# Fitting a minibinder to the ATP synthase epsilon chain

A protein surface that mixes oily and polar groups poses a chemical problem: a binder must cover the first while giving the second a substitute for the water it displaces. The site here is such a surface, built mostly from strands and loops. It belongs to the ATP synthase epsilon chain of an unclassified Candidatus Peregrinibacteria bacterium.

Target sequence: MSTLKLIIRTPEAQIIDTHAESLYLSTDLGDMMILPHHASISTSMLYSPVLICNGHLTEQYIVKNGLLFFSNTKNEAVILCYSAIKKDEVDITSVKKYLELIEQKLAEKKGSDLSEYQYKFLENEKMVLVKQIEAEGKK

Starting minibinder, 85 residues: MDFLDEDLDYEEVKKFARRKGSPLAMEVWLAAEVLELYDSGGLSEASEEQKEKFLEWLRKGVERVERGENSPDPSFLSFAANLIQ

Modelled complex:
Amino acid sequence: MSTLKLIIRTPEAQIIDTHAESLYLSTDLGDMMILPHHASISTSMLYSPVLICNGHLTEQYIVKNGLLFFSNTKNEAVILCYSAIKKDEVDITSVKKYLELIEQKLAEKKGSDLSEYQYKFLENEKMVLVKQIEAEGKK
Amino acid sequence: MDFLDEDLDYEEVKKFARRKGSPLAMEVWLAAEVLELYDSGGLSEASEEQKEKFLEWLRKGVERVERGENSPDPSFLSFAANLIQ
């Protein structure tokens, strides 16, 4: 079976450098499957389960705040993101607690203490955490 | 440090961003990674004009981090993805 190269990198580390027969992702352009020699594409991923499939084996990472670049000529997917964690290592209780804190800050601060950028950052964090909790609740 | 001149050293920028660790610094790290990917041929469809816009953003981002700003631009990921595409 043909494979593509996959690299996932965060500021702290290169998390993944592997080959895959297929990738399933939830990008901001929509859910998609990437096969070897896929057309080149660039897209963002606020929250994406990334399924790495090789035969019967599937490994899943949770990627947050990232970019996906696929190069047809290199047959290579590069994911650059702020967070990439194996799905079974996610601590959903900590995720829920963080969401509560974000919601509290948004409810308390109606403008004077938060800059426009800080407010937008908190709204983005809220959106990503809600998506993550919804996805984990569906298992 | 004069890496804000026209010839940025991407590894020094990434080291700087990691030391700062703020959300804005993460965008600076990301922009440096994208430019490095461009220079290595991983974004062969991106134009020189698109690269220059990324460089301009990166220079301004470094200045913002140096001033102590830590708040990211939440539209940055969409901007980056659309700029290359």

All structures and outcomes here are computed, not measured. Each design makes several replacements in the incumbent, the best binder so far, and is compared with it.

## 1. P23F/V34S

Problem: If P23F/V34S is the only difference from the incumbent, does predicted binding stay the same?

Solution: No, it decreases. In the binder's second helix, Phe23 rests on target Phe121 just as proline does. Val34 packs against target Phe69, but serine only grazes that ring and the target's Leu67 and Leu80. A small hydroxyl side chain is probably a poor cover for this oily patch.

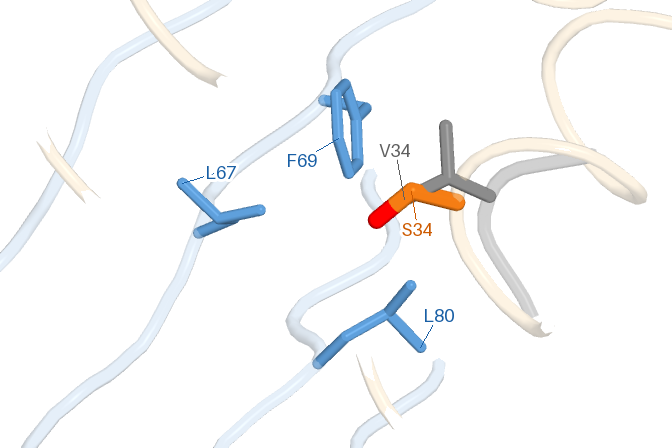
V34S beside target Leu67, Phe69 and Leu80, with the old side chain gray, the new one orange and target residues blue. The close-ups each come from a single predicted structure, whose polar contacts are dashed; some don't hold up in repeat predictions, and the text doesn't count them.

## 2. V62L/P74G

Problem: Is V62L/P74G expected to outperform the incumbent at binding?

Solution: No, they perform alike. Binder position 62, in the third helix, has no steady target contact either way. Replacing the loop's Pro74 gives up packing on target Lys120, and the binder's Pro23 and Pro72 leave target Phe121. These contacts appear dispensable, and the incumbent stays.

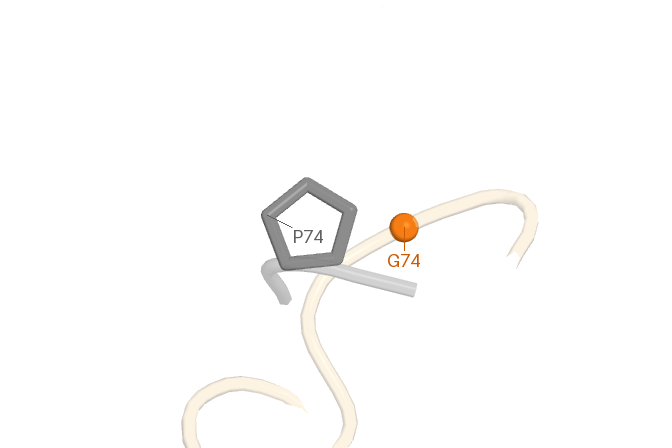
P74G, with the old binder laid onto the new pose and no target residue near enough to draw.

## 3. L77D/A81G/I84L

Problem: Does L77D/A81G/I84L leave predicted binding unchanged?

Solution: No, it goes down. In the binder's fourth helix, Leu77 packs on target Asn65 and Leu67, and Ala81 on target Thr43 and Ser44. Neither aspartate nor glycine keeps a steady contact, and binder Ala80 also lets go. Leu84 touches more of the target than isoleucine, but apparently cannot offset the loosened helix.

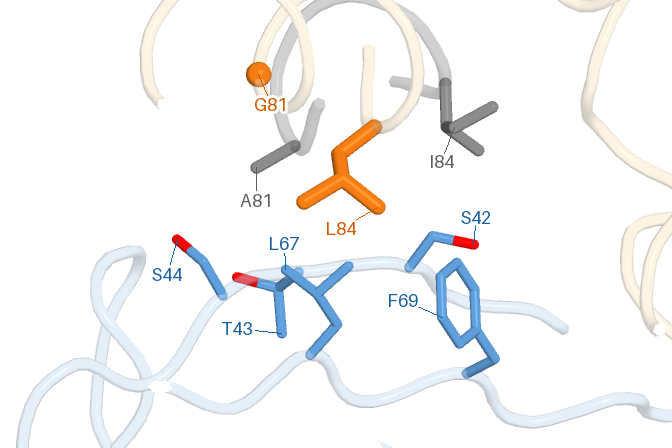
I84L and A81G near target Ser42, Thr43, Ser44, Leu67 and Phe69, with the old binder laid onto the new pose.

## 4. L37Y/P72W

Problem: How should L37Y/P72W rank against the incumbent in predicted binding?

Solution: Below it. In the second helix, binder Leu37 covers target Phe69 and Val78. Tyrosine keeps Val78 and hydrogen-bonds to target Glu76, but abandons Phe69, which may be a poor trade. In the binder's loop, Trp72 loses proline's contact with target Phe121 and merely brushes target Tyr117.

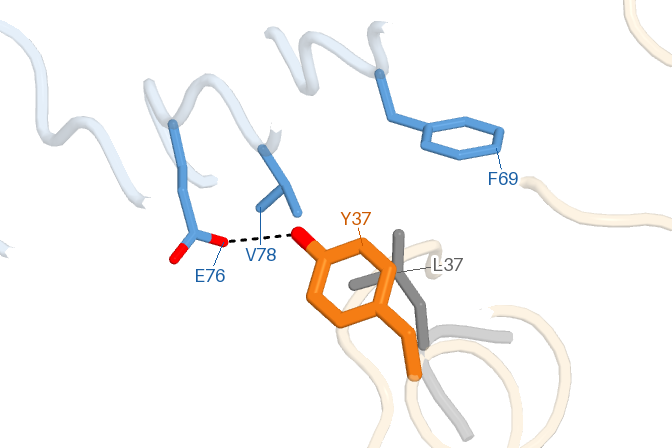
L37Y beside target Phe69, Glu76 and Val78.

## 5. S44D/L77F

Problem: With S44D/L77F as the only change, does modelled binding remain the same?

Solution: No, it increases, and this design becomes the incumbent. The binder's loop residue Ser44 hardly reaches target Thr73. Aspartate hydrogen-bonds to the target's Ser40, Ser71 and Thr73, and to the backbone of its Asn72 and Thr73. Such hydroxyls and backbone amides are natural partners for a carboxylate. Binder Phe77 keeps leucine's contacts and extends over target Gly66 and Tyr82. Either replacement, or both, could account for the gain.

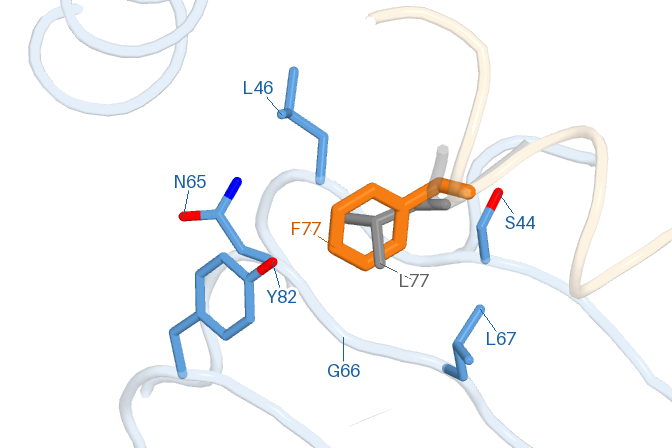
L77F among target Ser44, Leu46, Asn65, Gly66, Leu67 and Tyr82.

## 6. L30E/L37F/F77R

Problem: Does L30E/L37F/F77R beat the incumbent in predicted binding?

Solution: No, it falls far short. Binder Leu30, in the second helix, sits on target Leu67, Leu80 and Tyr82; glutamate loses the tyrosine and puts a charge against both leucines. Arg77 hydrogen-bonds to the target backbone at Asn65 and Gly66 but leaves Leu67 and Tyr82. Binder Phe37 keeps leucine's partners, so the two charges on a hydrophobic surface are the likelier cause.

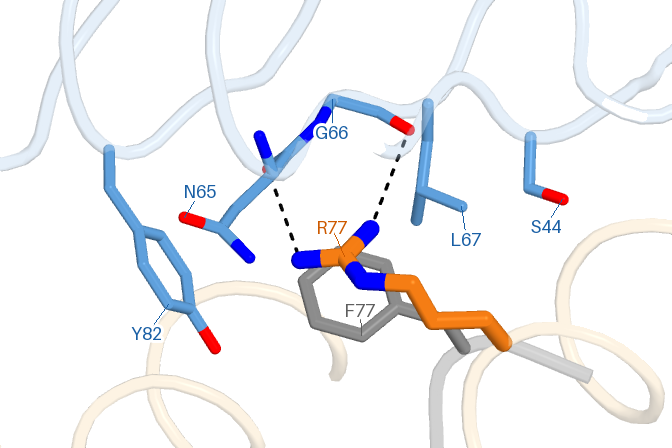
F77R near target Ser44, Asn65, Gly66, Leu67 and Tyr82.

## 7. A81S/I84L

Problem: Is computed binding unchanged by A81S/I84L?

Solution: Yes, essentially, so the incumbent stays. Binder Ser81 touches target Thr43 as alanine does. Leu84 retains isoleucine's packing on target Phe69, though the backbone hydrogen bond to target Ser42 goes. These conservative replacements seem tolerable.

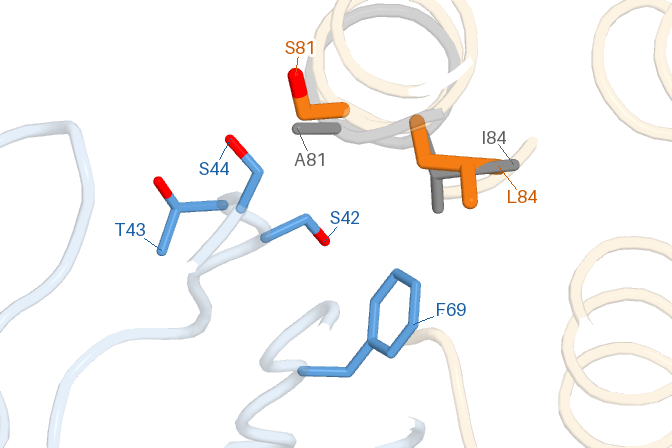
I84L and A81S beside target Ser42, Thr43, Ser44 and Phe69.

## 8. M26Y/L30F/L37W

Problem: Where does M26Y/L30F/L37W rank against the incumbent in expected binding?

Solution: Far below it. On the binder's second helix, Tyr26 keeps methionine's partners and adds a hydrogen bond to target Glu12, while Phe30 adds target Pro11 and Cys81. Trp37 holds target Val78 but loses Phe69. The contacts alone hardly explain so large a drop; three bulkier rings may crowd a closely fitted helix.

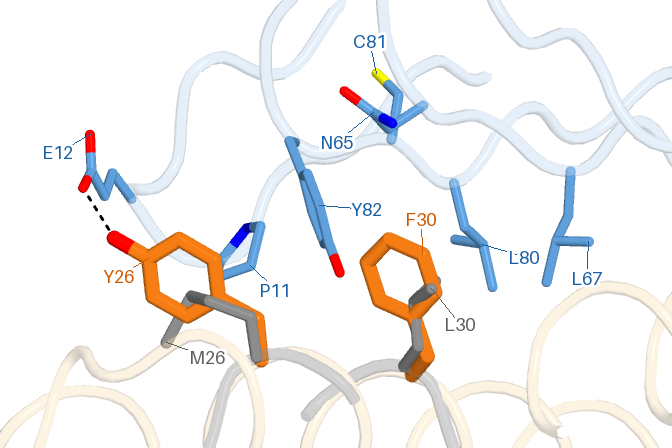
L30F and M26Y among target Pro11, Glu12, Asn65, Leu67, Leu80, Cys81 and Tyr82.

## 9. E33Y/L43A/I84A

Problem: If only E33Y/L43A/I84A changes, does predicted binding hold steady?

Solution: No, it drops sharply. Glu33, in the binder's second helix, forms a salt bridge with target Arg9. Tyrosine still hydrogen-bonds to it but cannot balance its charge. In the binder's loops, Ala43 meets target Phe69 with a smaller side chain, and Ala84 leaves that ring. The lost charge pair and thinner packing may both contribute.

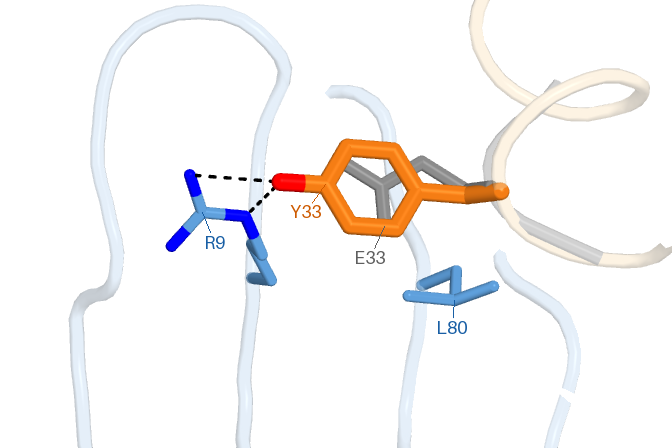
E33Y beside target Arg9 and Leu80.

## 10. K15A/E27Y/D44E

Problem: Is K15A/E27Y/D44E predicted to bind better than the incumbent?

Solution: No, it underperforms. Binder position 15, in the first helix, has no steady target contact before or after. Tyr27 keeps its backbone hydrogen bond to target Tyr82 and adds packing there. Binder Glu44 holds only target Thr73 from aspartate's network. That narrowing could matter, though the other replacements may share the blame.

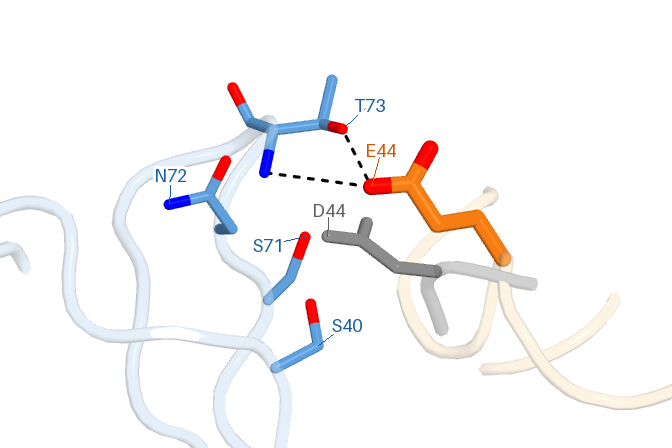
D44E near target Ser40, Ser71, Asn72 and Thr73.

## 11. R18M/L30I/A80W

Problem: Does R18M/L30I/A80W leave modelled binding where it is?

Solution: No, it goes down. In the binder's first helix, Met18 keeps arginine's contact with target Pro11 and adds Glu12. Ile30 packs on target Cys81 and Tyr82 but leaves Leu67 and Leu80, perhaps because it branches closer to the backbone. Trp80 only skims target Leu67, where alanine packs steadily. Shape seems to matter alongside hydrophobicity.

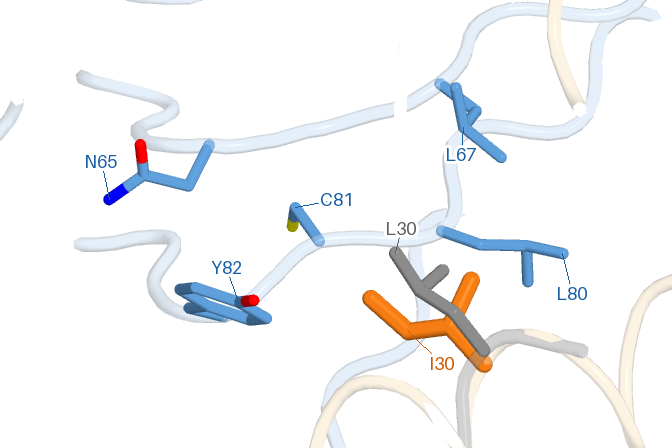
L30I among target Asn65, Leu67, Leu80, Cys81 and Tyr82.

## 12. R18L/E33Y/V34T

Problem: How does R18L/E33Y/V34T compare with the incumbent in computed binding?

Solution: It ranks lower. Binder Leu18 keeps target Pro11 and adds Glu12, and Thr34 still meets target Phe69, although with a polar group. Tyr33 packs on target Arg9 and Leu80 without a salt bridge or hydrogen bond. Both designs carrying E33Y fare worse, which suggests, without isolating it, that the charge pair matters.

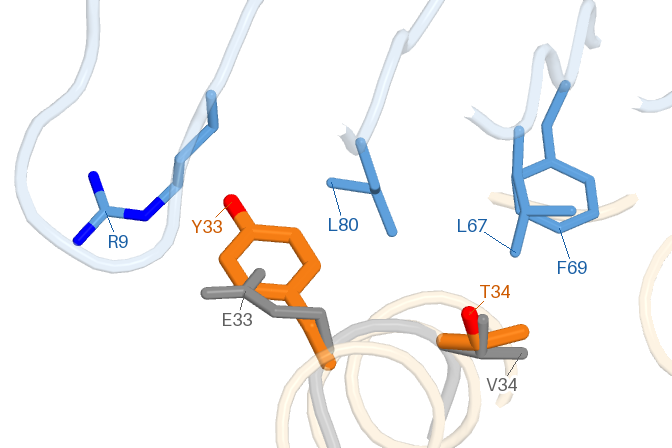
E33Y and V34T beside target Arg9, Leu67, Phe69 and Leu80.

## 13. D7P/G42F/F77L

Problem: With D7P/G42F/F77L as the sole difference, does expected binding remain the same?

Solution: Yes, roughly, and the incumbent stays. Binder position 7 makes no steady target contact either way. The loop's Gly42 scarcely touches the target, whereas phenylalanine spreads over its Phe69, Ser71, Lys74, Glu76 and Val78. Binder Leu77 retreats to target Asn65 alone. A gain at one position may cancel a loss at the other.

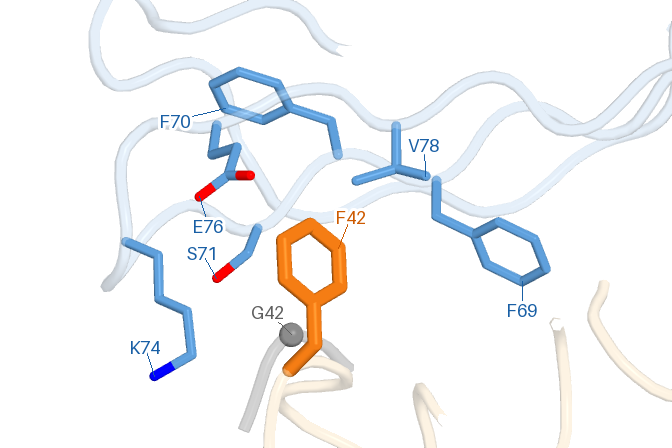
G42F among target Phe69, Phe70, Ser71, Lys74, Glu76 and Val78.

## 14. W29R/S40A/L43F

Problem: Should W29R/S40A/L43F outperform the incumbent in predicted binding?

Solution: No, it does much worse. Trp29, in the binder's second helix, lies across target Arg9, Thr10 and Pro11. Arginine offers only a hydrogen bond to the Pro11 backbone and brings like charge near Arg9. Binder Ala40 loses a backbone hydrogen bond to target Lys74, while Phe43 keeps target Phe69 and adds Phe70. Losing tryptophan's broad face is a plausible main cause.

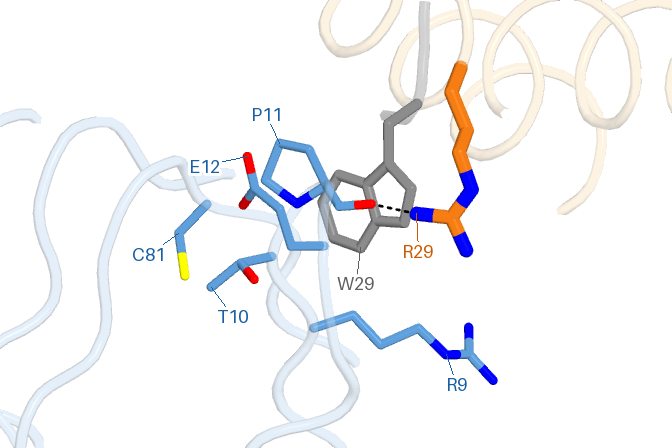
W29R near target Arg9, Thr10, Pro11, Glu12 and Cys81.

## 15. D44E/S71K/I84G

Problem: Does D44E/S71K/I84G leave computed binding unchanged?

Solution: No, it goes up, making this the incumbent. Binder Glu44 hydrogen-bonds to target Ser71 and Thr73, more than it manages in design 10 but less than aspartate. The binder's loop residue Lys71 gives up serine's contact with target Tyr117, and Gly84 loses isoleucine's hold on target Ser42 and Phe69. Instead, binder Leu83 bonds to target Ser42 through its backbone, and binder Glu45 packs on target Ser40. Glycine may let the tail settle differently, but the contacts do not clearly explain the gain.

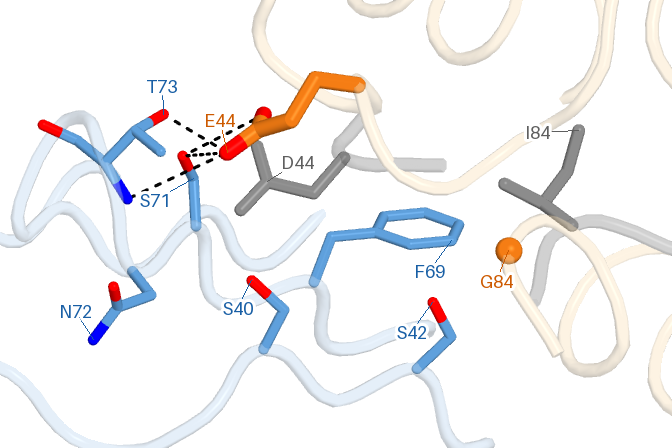
D44E and I84G with target Ser40, Ser42, Phe69, Ser71, Asn72 and Thr73.

## 16. W57E/K71S

Problem: How should W57E/K71S be ranked against the incumbent in modelled binding?

Solution: Below it. Binder Ser71 regains target Tyr117, but hydrogen bonds to target Lys74 and Ser42 disappear elsewhere. Position 57, in the binder's third helix, has no steady target contact with either residue. Removing its tryptophan might disturb the binder's own packing, though the two replacements cannot be separated.

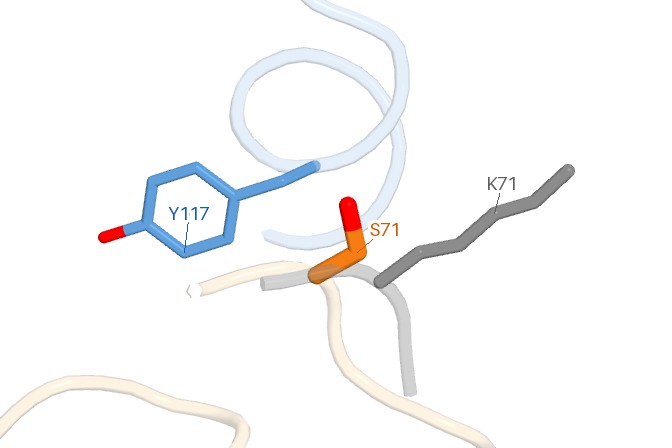
K71S beside target Tyr117.

## What the target wants

Design 15 is the best overall. It differs from the start by S44E/S71K/L77F/I84G and is predicted to bind better, with a confidently modelled interface.

Final sequence: MDFLDEDLDYEEVKKFARRKGSPLAMEVWLAAEVLELYDSGGLEEASEEQKEKFLEWLRKGVERVERGENKPDPSFFSFAANLGQ

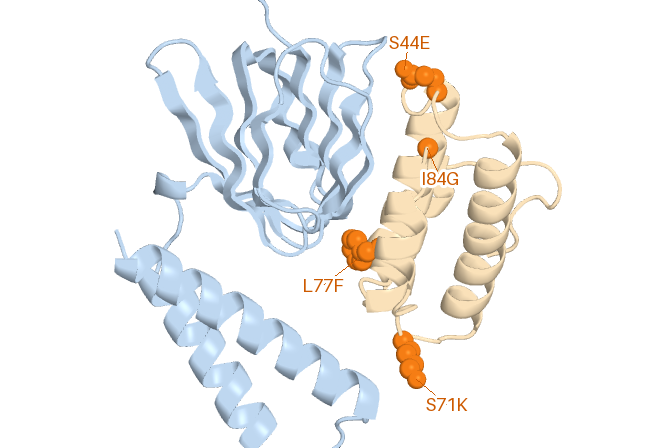
The final complex, with the target pale blue, the binder pale orange and side chains that differ from the start as orange spheres.

Because replacements come in groups, advice on single positions is inferred. The predictions favor a second helix that lays moderately sized hydrophobic residues, Leu30, Val34 and Leu37, across the target's Leu67, Phe69, Val78 and Leu80, with binder Leu43 alongside. They also favor the broad ring of binder Trp29 on target Pro11, and phenylalanine at binder position 77 reaching target Leu67 and Tyr82.

At the polar edges, they favor carboxylates: binder Glu33 against target Arg9, and aspartate or glutamate at binder position 44 beside target Ser71 and Thr73. Binder position 84 needs no large side chain, and packing on target Lys120 and Phe121 appears optional.

They disfavor charges at binder positions 30 and 77, losing Trp29 or Glu33, and loading the second helix with several bulky rings. Extra contacts alone do not ensure better predicted binding.